Side-chain swaps in a nanobody against a bacterial cofactor biosynthesis protein

The target, a dinitrogenase iron-molybdenum cofactor biosynthesis domain-containing protein: MKIAVAAVGKDPISEISPRSGRSKFYLIFDDRVNLLEVLSNPFSRGGGGAGFGVAKMLADKKVDIVIGNQKGEHFEEALQARGIEYYQMTGAAKDAVALILGTEKKKEA

The starting nanobody: QVQLQESGGGLVQPGGSLRLSCAASGTVLSGRSRGWYRQAPGKERELVASIFSNGRISYAESVEGRFTISRDNVKNTLYLQMNSLKPEDTAMYYCRDFKSMSWGQGTQVTVSS

In silico complex, binder last:
């Protein structure tokens, strides 16, 4: 299982980008929240259609789920056409992945 | 709000089989990604099987070839068929809906001689 996060930086603690199809980076995590790969987005500064290019790039990396800050209607459609789910979340990339996977530790008082 | 209820756990001998069920209610879950987790005493909860919205399936290496995840979208139910069970499979088993981040209450599986 691979989860990609549209992120403003390369660090696992980077914030999820408000420009999901135009983020500078995509951080790819495994199902243990290990950072596997950091992808720079060659489409971050382009015109329209950036979401289709990113969706193909992430599909080629066999990504199953993409996390972003905003609903990007064209980007989400491009992802779904390749069998990739899009989840809208905020906060730090690593924290969002951990929440989706349910791998955070909890102690009751 | 999504509610999940696991069932089908129990005590079984090594080499035996069990079939777990996870009934979901609340919202339409047809085509949503879901998974099975397990937690042994003193260990972290681990993902053992996932089924994605497009029907893709992923297994943990430790269970591949022995466990089978499936779903019935009409009944809104997720299944885990567990074959060739080992003592190491002893754990509380939980289902999860990834998008809502919901857990069930769990069902105990004990593999013991």
């Amino acid at each position: 299982m691979k989860i990609a996060v549209a992120a403003v930086g390369k660090d696992p603690i980077s914030e999820i980008s408000p420009r999901s199809g135009r983020s500078k980076f995509y951080l790819i995590f495994d199902d243990r929240v290990n950072l596997l790969e950091v992808l720079s987005n060659p489409f971050s500064r382009g015109g329209g259609g950036a979401g289709f290019g990113v969706a193909k790039m992430l599909a080629d990396k066999k990504v199953d789920i993409v996390i972003g800050n905003q609903k990007g209607e064209h980007f989400e459609e491009a992802l779904q056409a390749r069998g990739i789910e899009y989840y809208q979340m905020t906060g730090a990339a690593k924290d969002a992945v951990a929440l989706i996977l349910g791998t955070e530790k909890k102690k009751e008082a | 709000q999504v509610q999940l209820q696991e069932s089908g756990g129990g005590l079984v001998q090594p080499g035996g089989s069990l079939r777990l069920s996870c009934a979901a209610s609340g919202t339409v879950l047809s085509g949503r990604s879901r998974g099975w987790y397990r937690q042994a005493p003193g260990k972290e909860r681990e993902l053992v099987a996932s089924i994605f919205s497009n029907g893709r399936i992923s297994y943990a290496e430790s269970v591949e070839g022995r466990f089978t995840i499936s779903r019935d979208n009409v009944k809104n139910t997720l299944y885990l068929q567990m074959n060739s069970l080992k003592p190491e499979d002893t754990a509380m088993y939980y289902c999860r809906d990834f998008k809502s981040m919901s857990w069930g209450q769990g069902t105990q599986v004990t593999v013991s001689s």

The site spans the target's strand residues I65 and E85 to Y87, helix residues L99 to L101, and loop residues including M1, D64 and G83. Numbering is sequential along each chain, not by an antibody scheme. All structures and binding effects here are computed, not measured. Each mutant is made from and compared with the current lead, initially the starting nanobody.

The binder's F98, in CDR3, rests against the target's M1, Y87 and I100. What does F98S do?

Prediction: The mutant binds much worse, with no reliable pose. Serine is probably too small and polar to cover this hydrophobic patch.

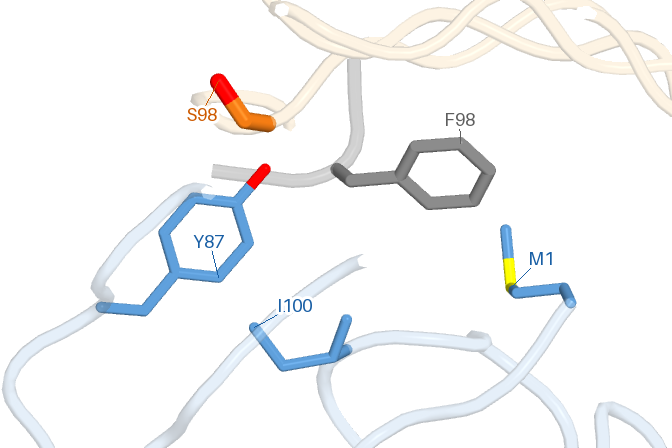
F98S beside the target's M1, Y87 and I100, with the old side chain gray, the new one orange and target residues blue. In every panel, a dashed line is a polar contact in that particular model; the discussion ignores those that don't recur across predictions.

How does F98P fare against the same three target residues?

Prediction: Binding weakens sharply, and the pose is uncertain. Proline lacks phenylalanine's reach and may also distort the loop.

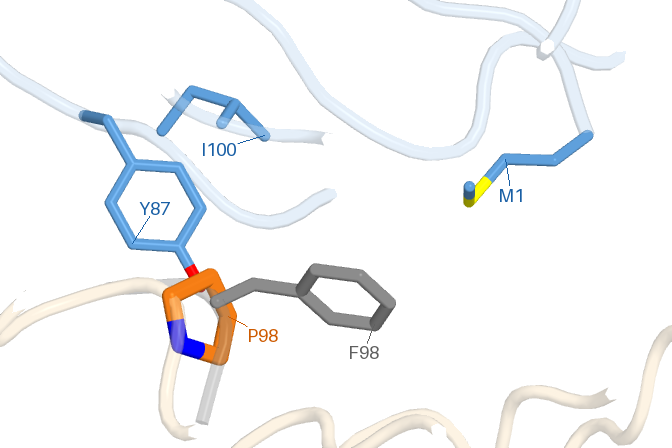
F98P with the target's M1, Y87 and I100.

In CDR2, N54 touches the target's G83 and hydrogen-bonds to its backbone. What follows from N54D?

Prediction: It binds far worse, without a dependable pose. A negative charge may be unwelcome near the target's acidic D64 and E85.

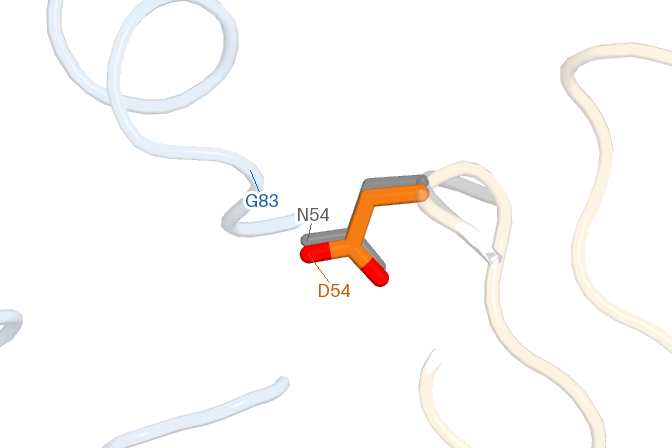
N54D with the target's G83.

S58 in CDR2 grazes the target's M1, while R96 in CDR3 hydrogen-bonds to the backbone of target L99 and I100 and touches target L101. What about S58Y/R96E/F98Y, which also alters the ring against Y87?

Prediction: Binding is greatly weakened, and no clear pose emerges. Glutamate cannot donate arginine's hydrogen bonds, though any of the swaps could contribute.

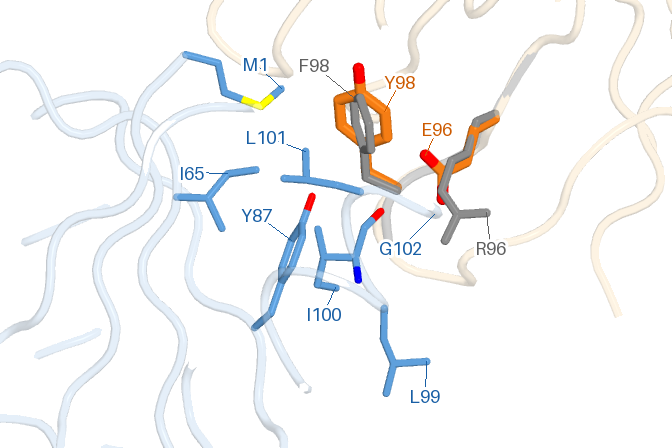
R96E/F98Y with target residues including Y87, L99 and I100.

S33 in CDR1 hydrogen-bonds to the target's E85, M101 in CDR3 lies against target L99 and I100, and F98 covers the hydrophobic patch. How does S33A/F98M/M101L compare?

Prediction: It binds about as well, so the lead stays. A33 touches E85, M98 makes a backbone hydrogen bond to Y87, and the new leucine keeps only the contact with L99. Gains and losses may cancel.

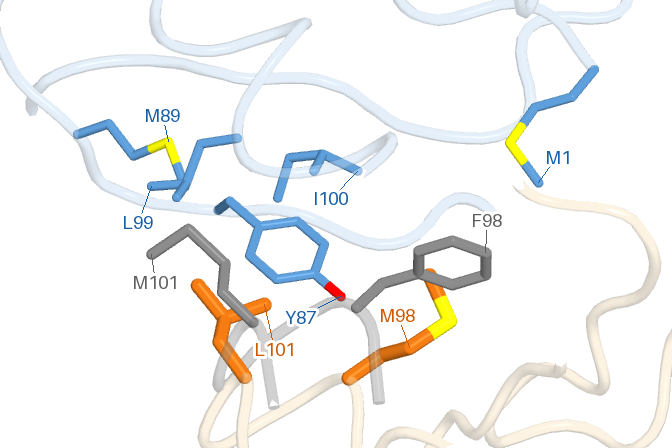
F98M/M101L with target residues including Y87, L99 and I100.

F52 in CDR2 contacts the target's M1 and D64, S33 bonds to its E85, and N54 to its G83. What does S33R/F52Y/N54P do?

Prediction: Binding is essentially unchanged. R33 touches M1 and forms a salt bridge with E85, Y52 shifts to E85, and P54 has no lasting contact. The asparagine's hydrogen bond thus seems dispensable, at least in this combination.

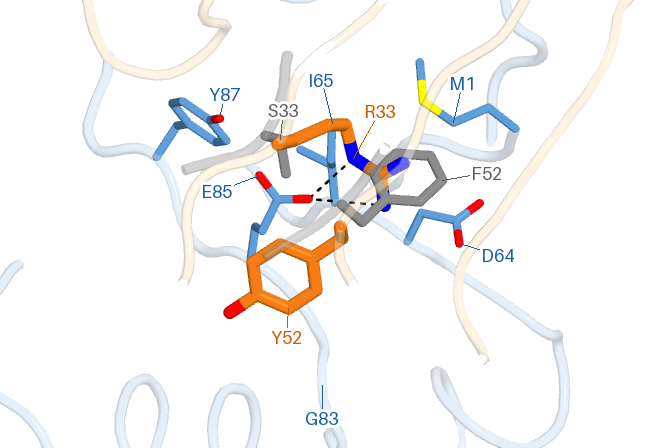
S33R/F52Y with target residues including M1, D64 and E85.

In CDR2, S53 touches the target's E85 and R56 forms a salt bridge with its D64; K99 in CDR3 lies against its Y87. What comes of S53D/R56S/K99R?

Prediction: The mutant binds much worse and has no trustworthy pose. Adding an acid near E85 and removing D64's partner are both plausible causes.

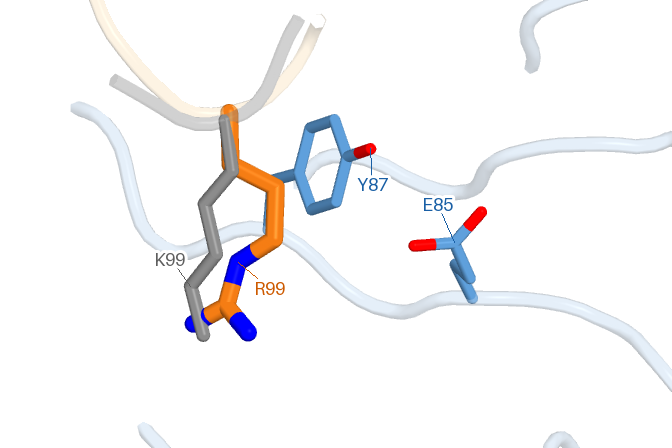
K99R with the target's E85 and Y87.

What if S53, next to the target's E85, changes alone, as S53Y?

Prediction: This weakens binding greatly, leaving the pose unresolved. A bulky ring probably cannot fit so close to the target strand.

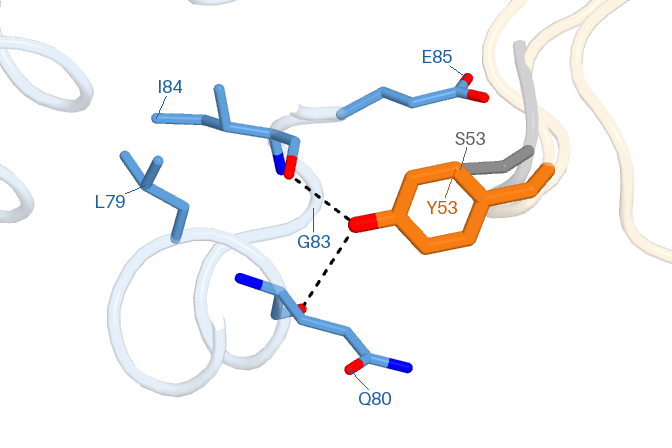
S53Y with target residues including G83, I84 and E85.

R56 pairs with the target's D64. How does R56F fare?

Prediction: It binds far worse, with no convincing pose. Phenylalanine offers the aspartate neither charge nor hydrogen bonds, suggesting that the salt bridge matters.

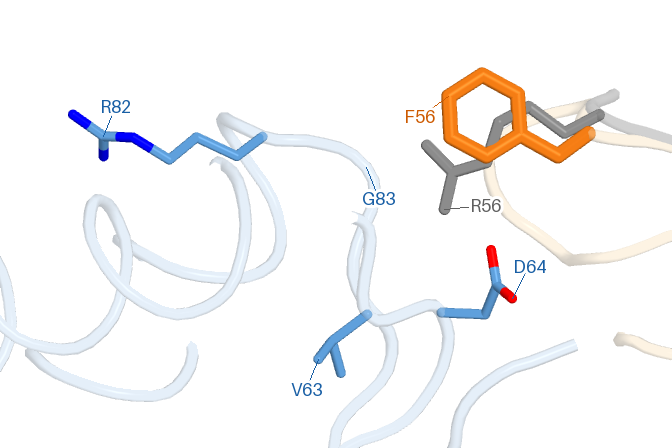
R56F with the target's V63, D64, R82 and G83.

F98Y alone adds a hydroxyl to the ring that meets the target's M1, Y87 and I100. What happens?

Prediction: The mutant binds worse. Y98 keeps Y87 but loses M1 and I100, and the binder's K99 also leaves Y87. The hydroxyl may suit these nonpolar surroundings poorly.

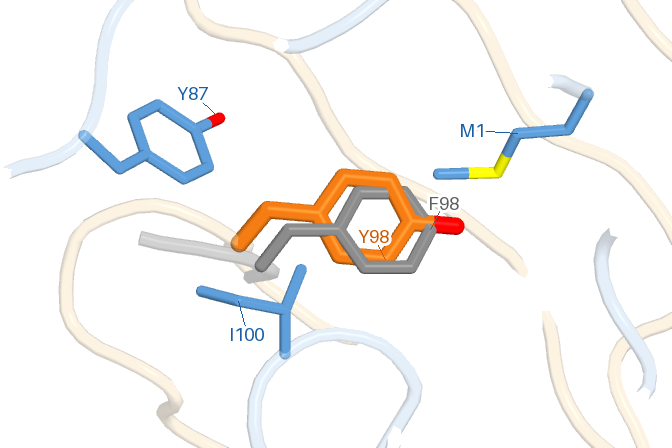
F98Y with the target's M1, Y87 and I100.

And F98I, which offers that patch a branched hydrophobic side chain?

Prediction: It weakens binding. I98 reaches Y87 and I100 but not M1, so shape and reach seem to count alongside hydrophobicity.

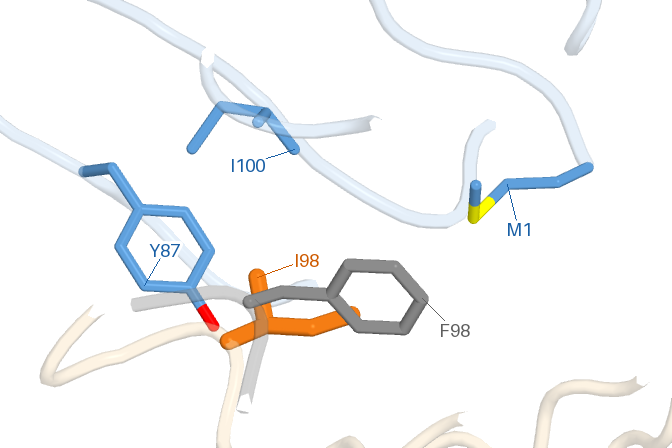
F98I with the target's M1, Y87 and I100.

S33 bonds to the target's E85, while F52 and F98 flank its M1. What does S33V/F52D/F98Y do?

Prediction: Binding becomes much weaker, with no settled pose. F98Y alone costs less, implicating the other swaps too, perhaps through an aspartate facing the target's D64.

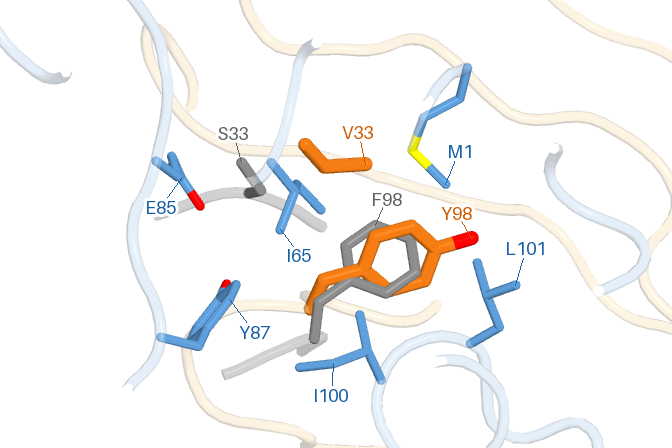
S33V/F98Y with target residues including M1, E85 and Y87.

S50 in CDR2 only brushes the target's M1. What is the effect of S50D?

Prediction: It binds much worse, and its placement is uncertain. Burying a charge near methionine could be costly even where serine contributes little.

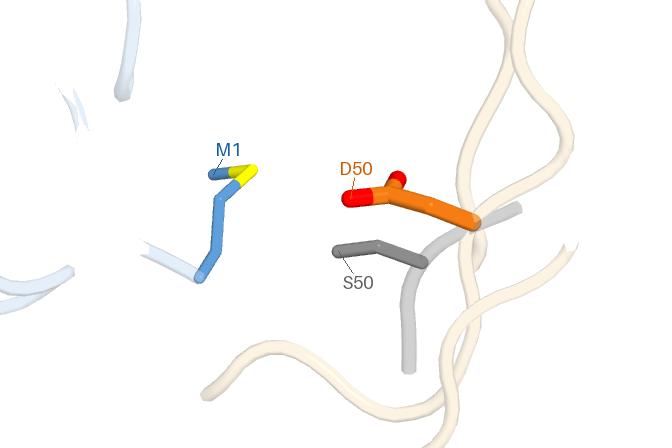
S50D with the target's M1.

S33 bonds to the target's E85, S58 grazes its M1, and M101 touches its L99 and I100. How does S33A/S58R/M101L compare?

Prediction: It binds better and becomes the current lead. R58 adds a salt bridge to D64, A33 touches E85, and the leucine keeps both helix contacts. The binder's S53 now hydrogen-bonds to E85 through side chain and backbone. The extra salt bridge is a plausible explanation, but no mutant isolates it.

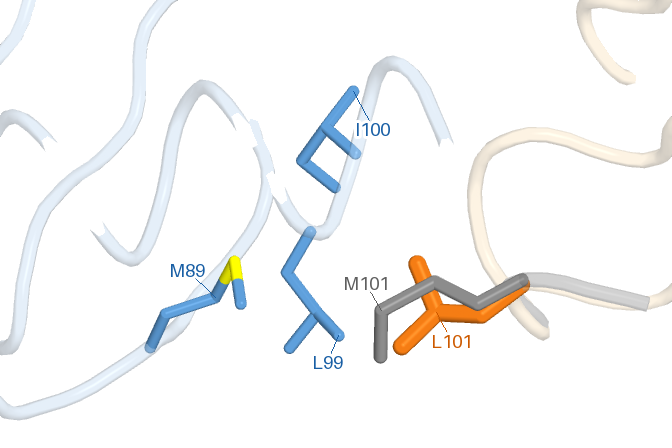
M101L with the target's M89, L99 and I100.

G31 in CDR1 has no lasting contact with the target. What does G31T do?

Prediction: It strengthens binding and is carried forward. T31 also makes no steady contact, but nearby A33 trades its touch on the target's E85 for a backbone hydrogen bond. Replacing flexible glycine may steady the loop.

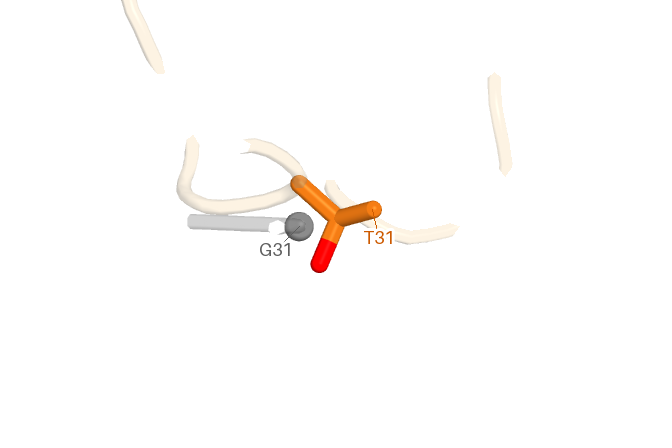
G31T, with no target residue close enough to draw.

The binder's R32 in CDR1 skims the target's E85, F52 touches its M1, D64 and I65, and F98 its M1, Y87 and I100. What about R32Y/F52I/F98L?

Prediction: This mutant binds far worse. Y32 makes no steady contact, I52 touches only E85, and L98 only Y87. Losing both rings' hold on M1 may be responsible, though the swaps cannot be separated.

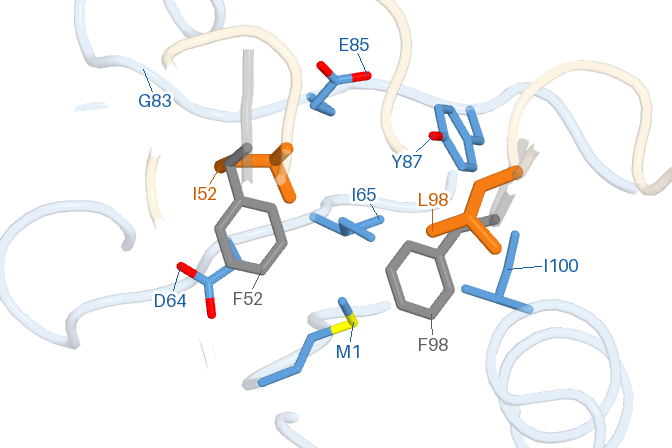
F52I/F98L with target residues including M1, E85 and Y87.

How does R32H alone fare, given the arginine's light contact with the target's E85?

Prediction: Binding stays about the same, and the lead is kept. H32 just grazes E85 and Y87, suggesting that the arginine's charge contributes little.

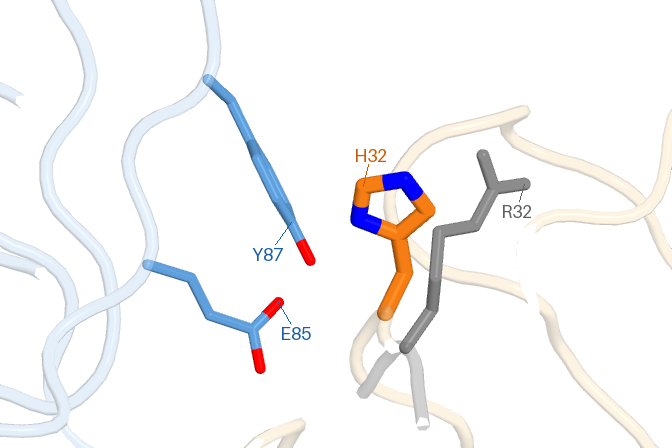
R32H with the target's E85 and Y87.

L29 in CDR1 makes no steady target contact. What follows from L29V?

Prediction: The mutant binds better and takes over as the current lead. V29 has no steady contact either, so the contacts do not explain the gain.

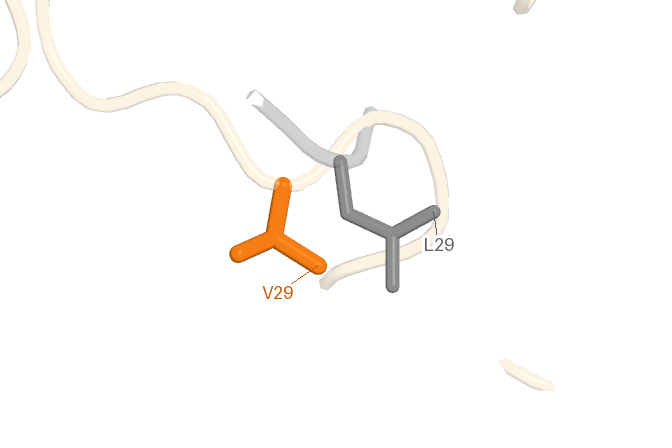
L29V, with no target residue close enough to draw.

V28 in CDR1 and I57 in CDR2 lack steady target contacts, and the binder's R32 skims the target's E85. What does V28T/R32H/I57T do?

Prediction: Binding is little changed, and the swaps are not kept. Neither threonine engages the target. H32 touches Y87 and A33's backbone bonds to it, but F98 loses that contact and N54 leaves G83, perhaps an even trade.

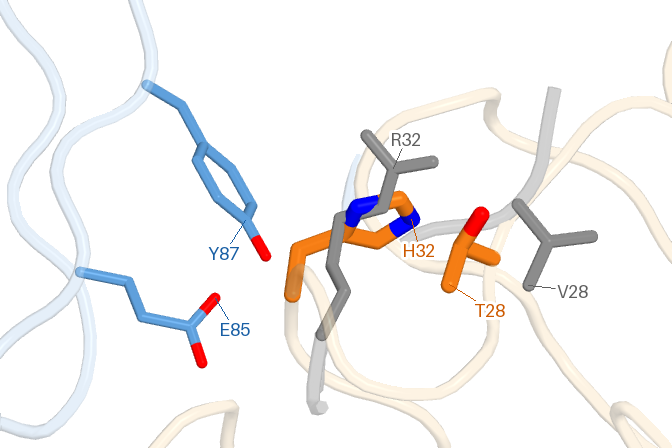
V28T/R32H with the target's E85 and Y87.

The best design overall carries L29V/G31T/S33A/S58R/M101L and is predicted to bind far better than the starting nanobody: QVQLQESGGGLVQPGGSLRLSCAASGTVVSTRARGWYRQAPGKERELVASIFSNGRIRYAESVEGRFTISRDNVKNTLYLQMNSLKPEDTAMYYCRDFKSLSWGQGTQVTVSS

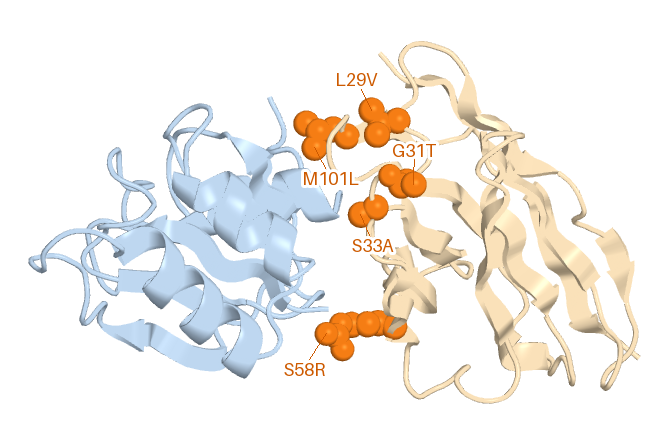
The final complex, target pale blue and binder pale orange, with side chains that differ from the start as orange spheres.

The predictions favor a binder that covers the target's M1 with two hydrophobic rings: F98, which also reaches Y87 and I100, and F52, which also reaches D64 and I65. Methionine at 98 and tyrosine at 52 hold level only as tested alongside other swaps. The target's D64 is best met by positive charge, from R56 and R58, and its E85 by a small hydrogen-bonding S53 and the backbone of A33. At the target helix, the favored design has R96 donating hydrogen bonds to the backbone of L99 and I100, with a leucine at binder position 101 lying against them. V29 and T31 improve predicted binding without steady contacts of their own.

The predictions argue against aspartate at binder positions 50 and 54, bulk at 53, loss of the arginine at 56, and serine, proline, tyrosine or isoleucine at 98. Acids at 52, 53 and 96 are also suspect, though they appear only in combination with other swaps.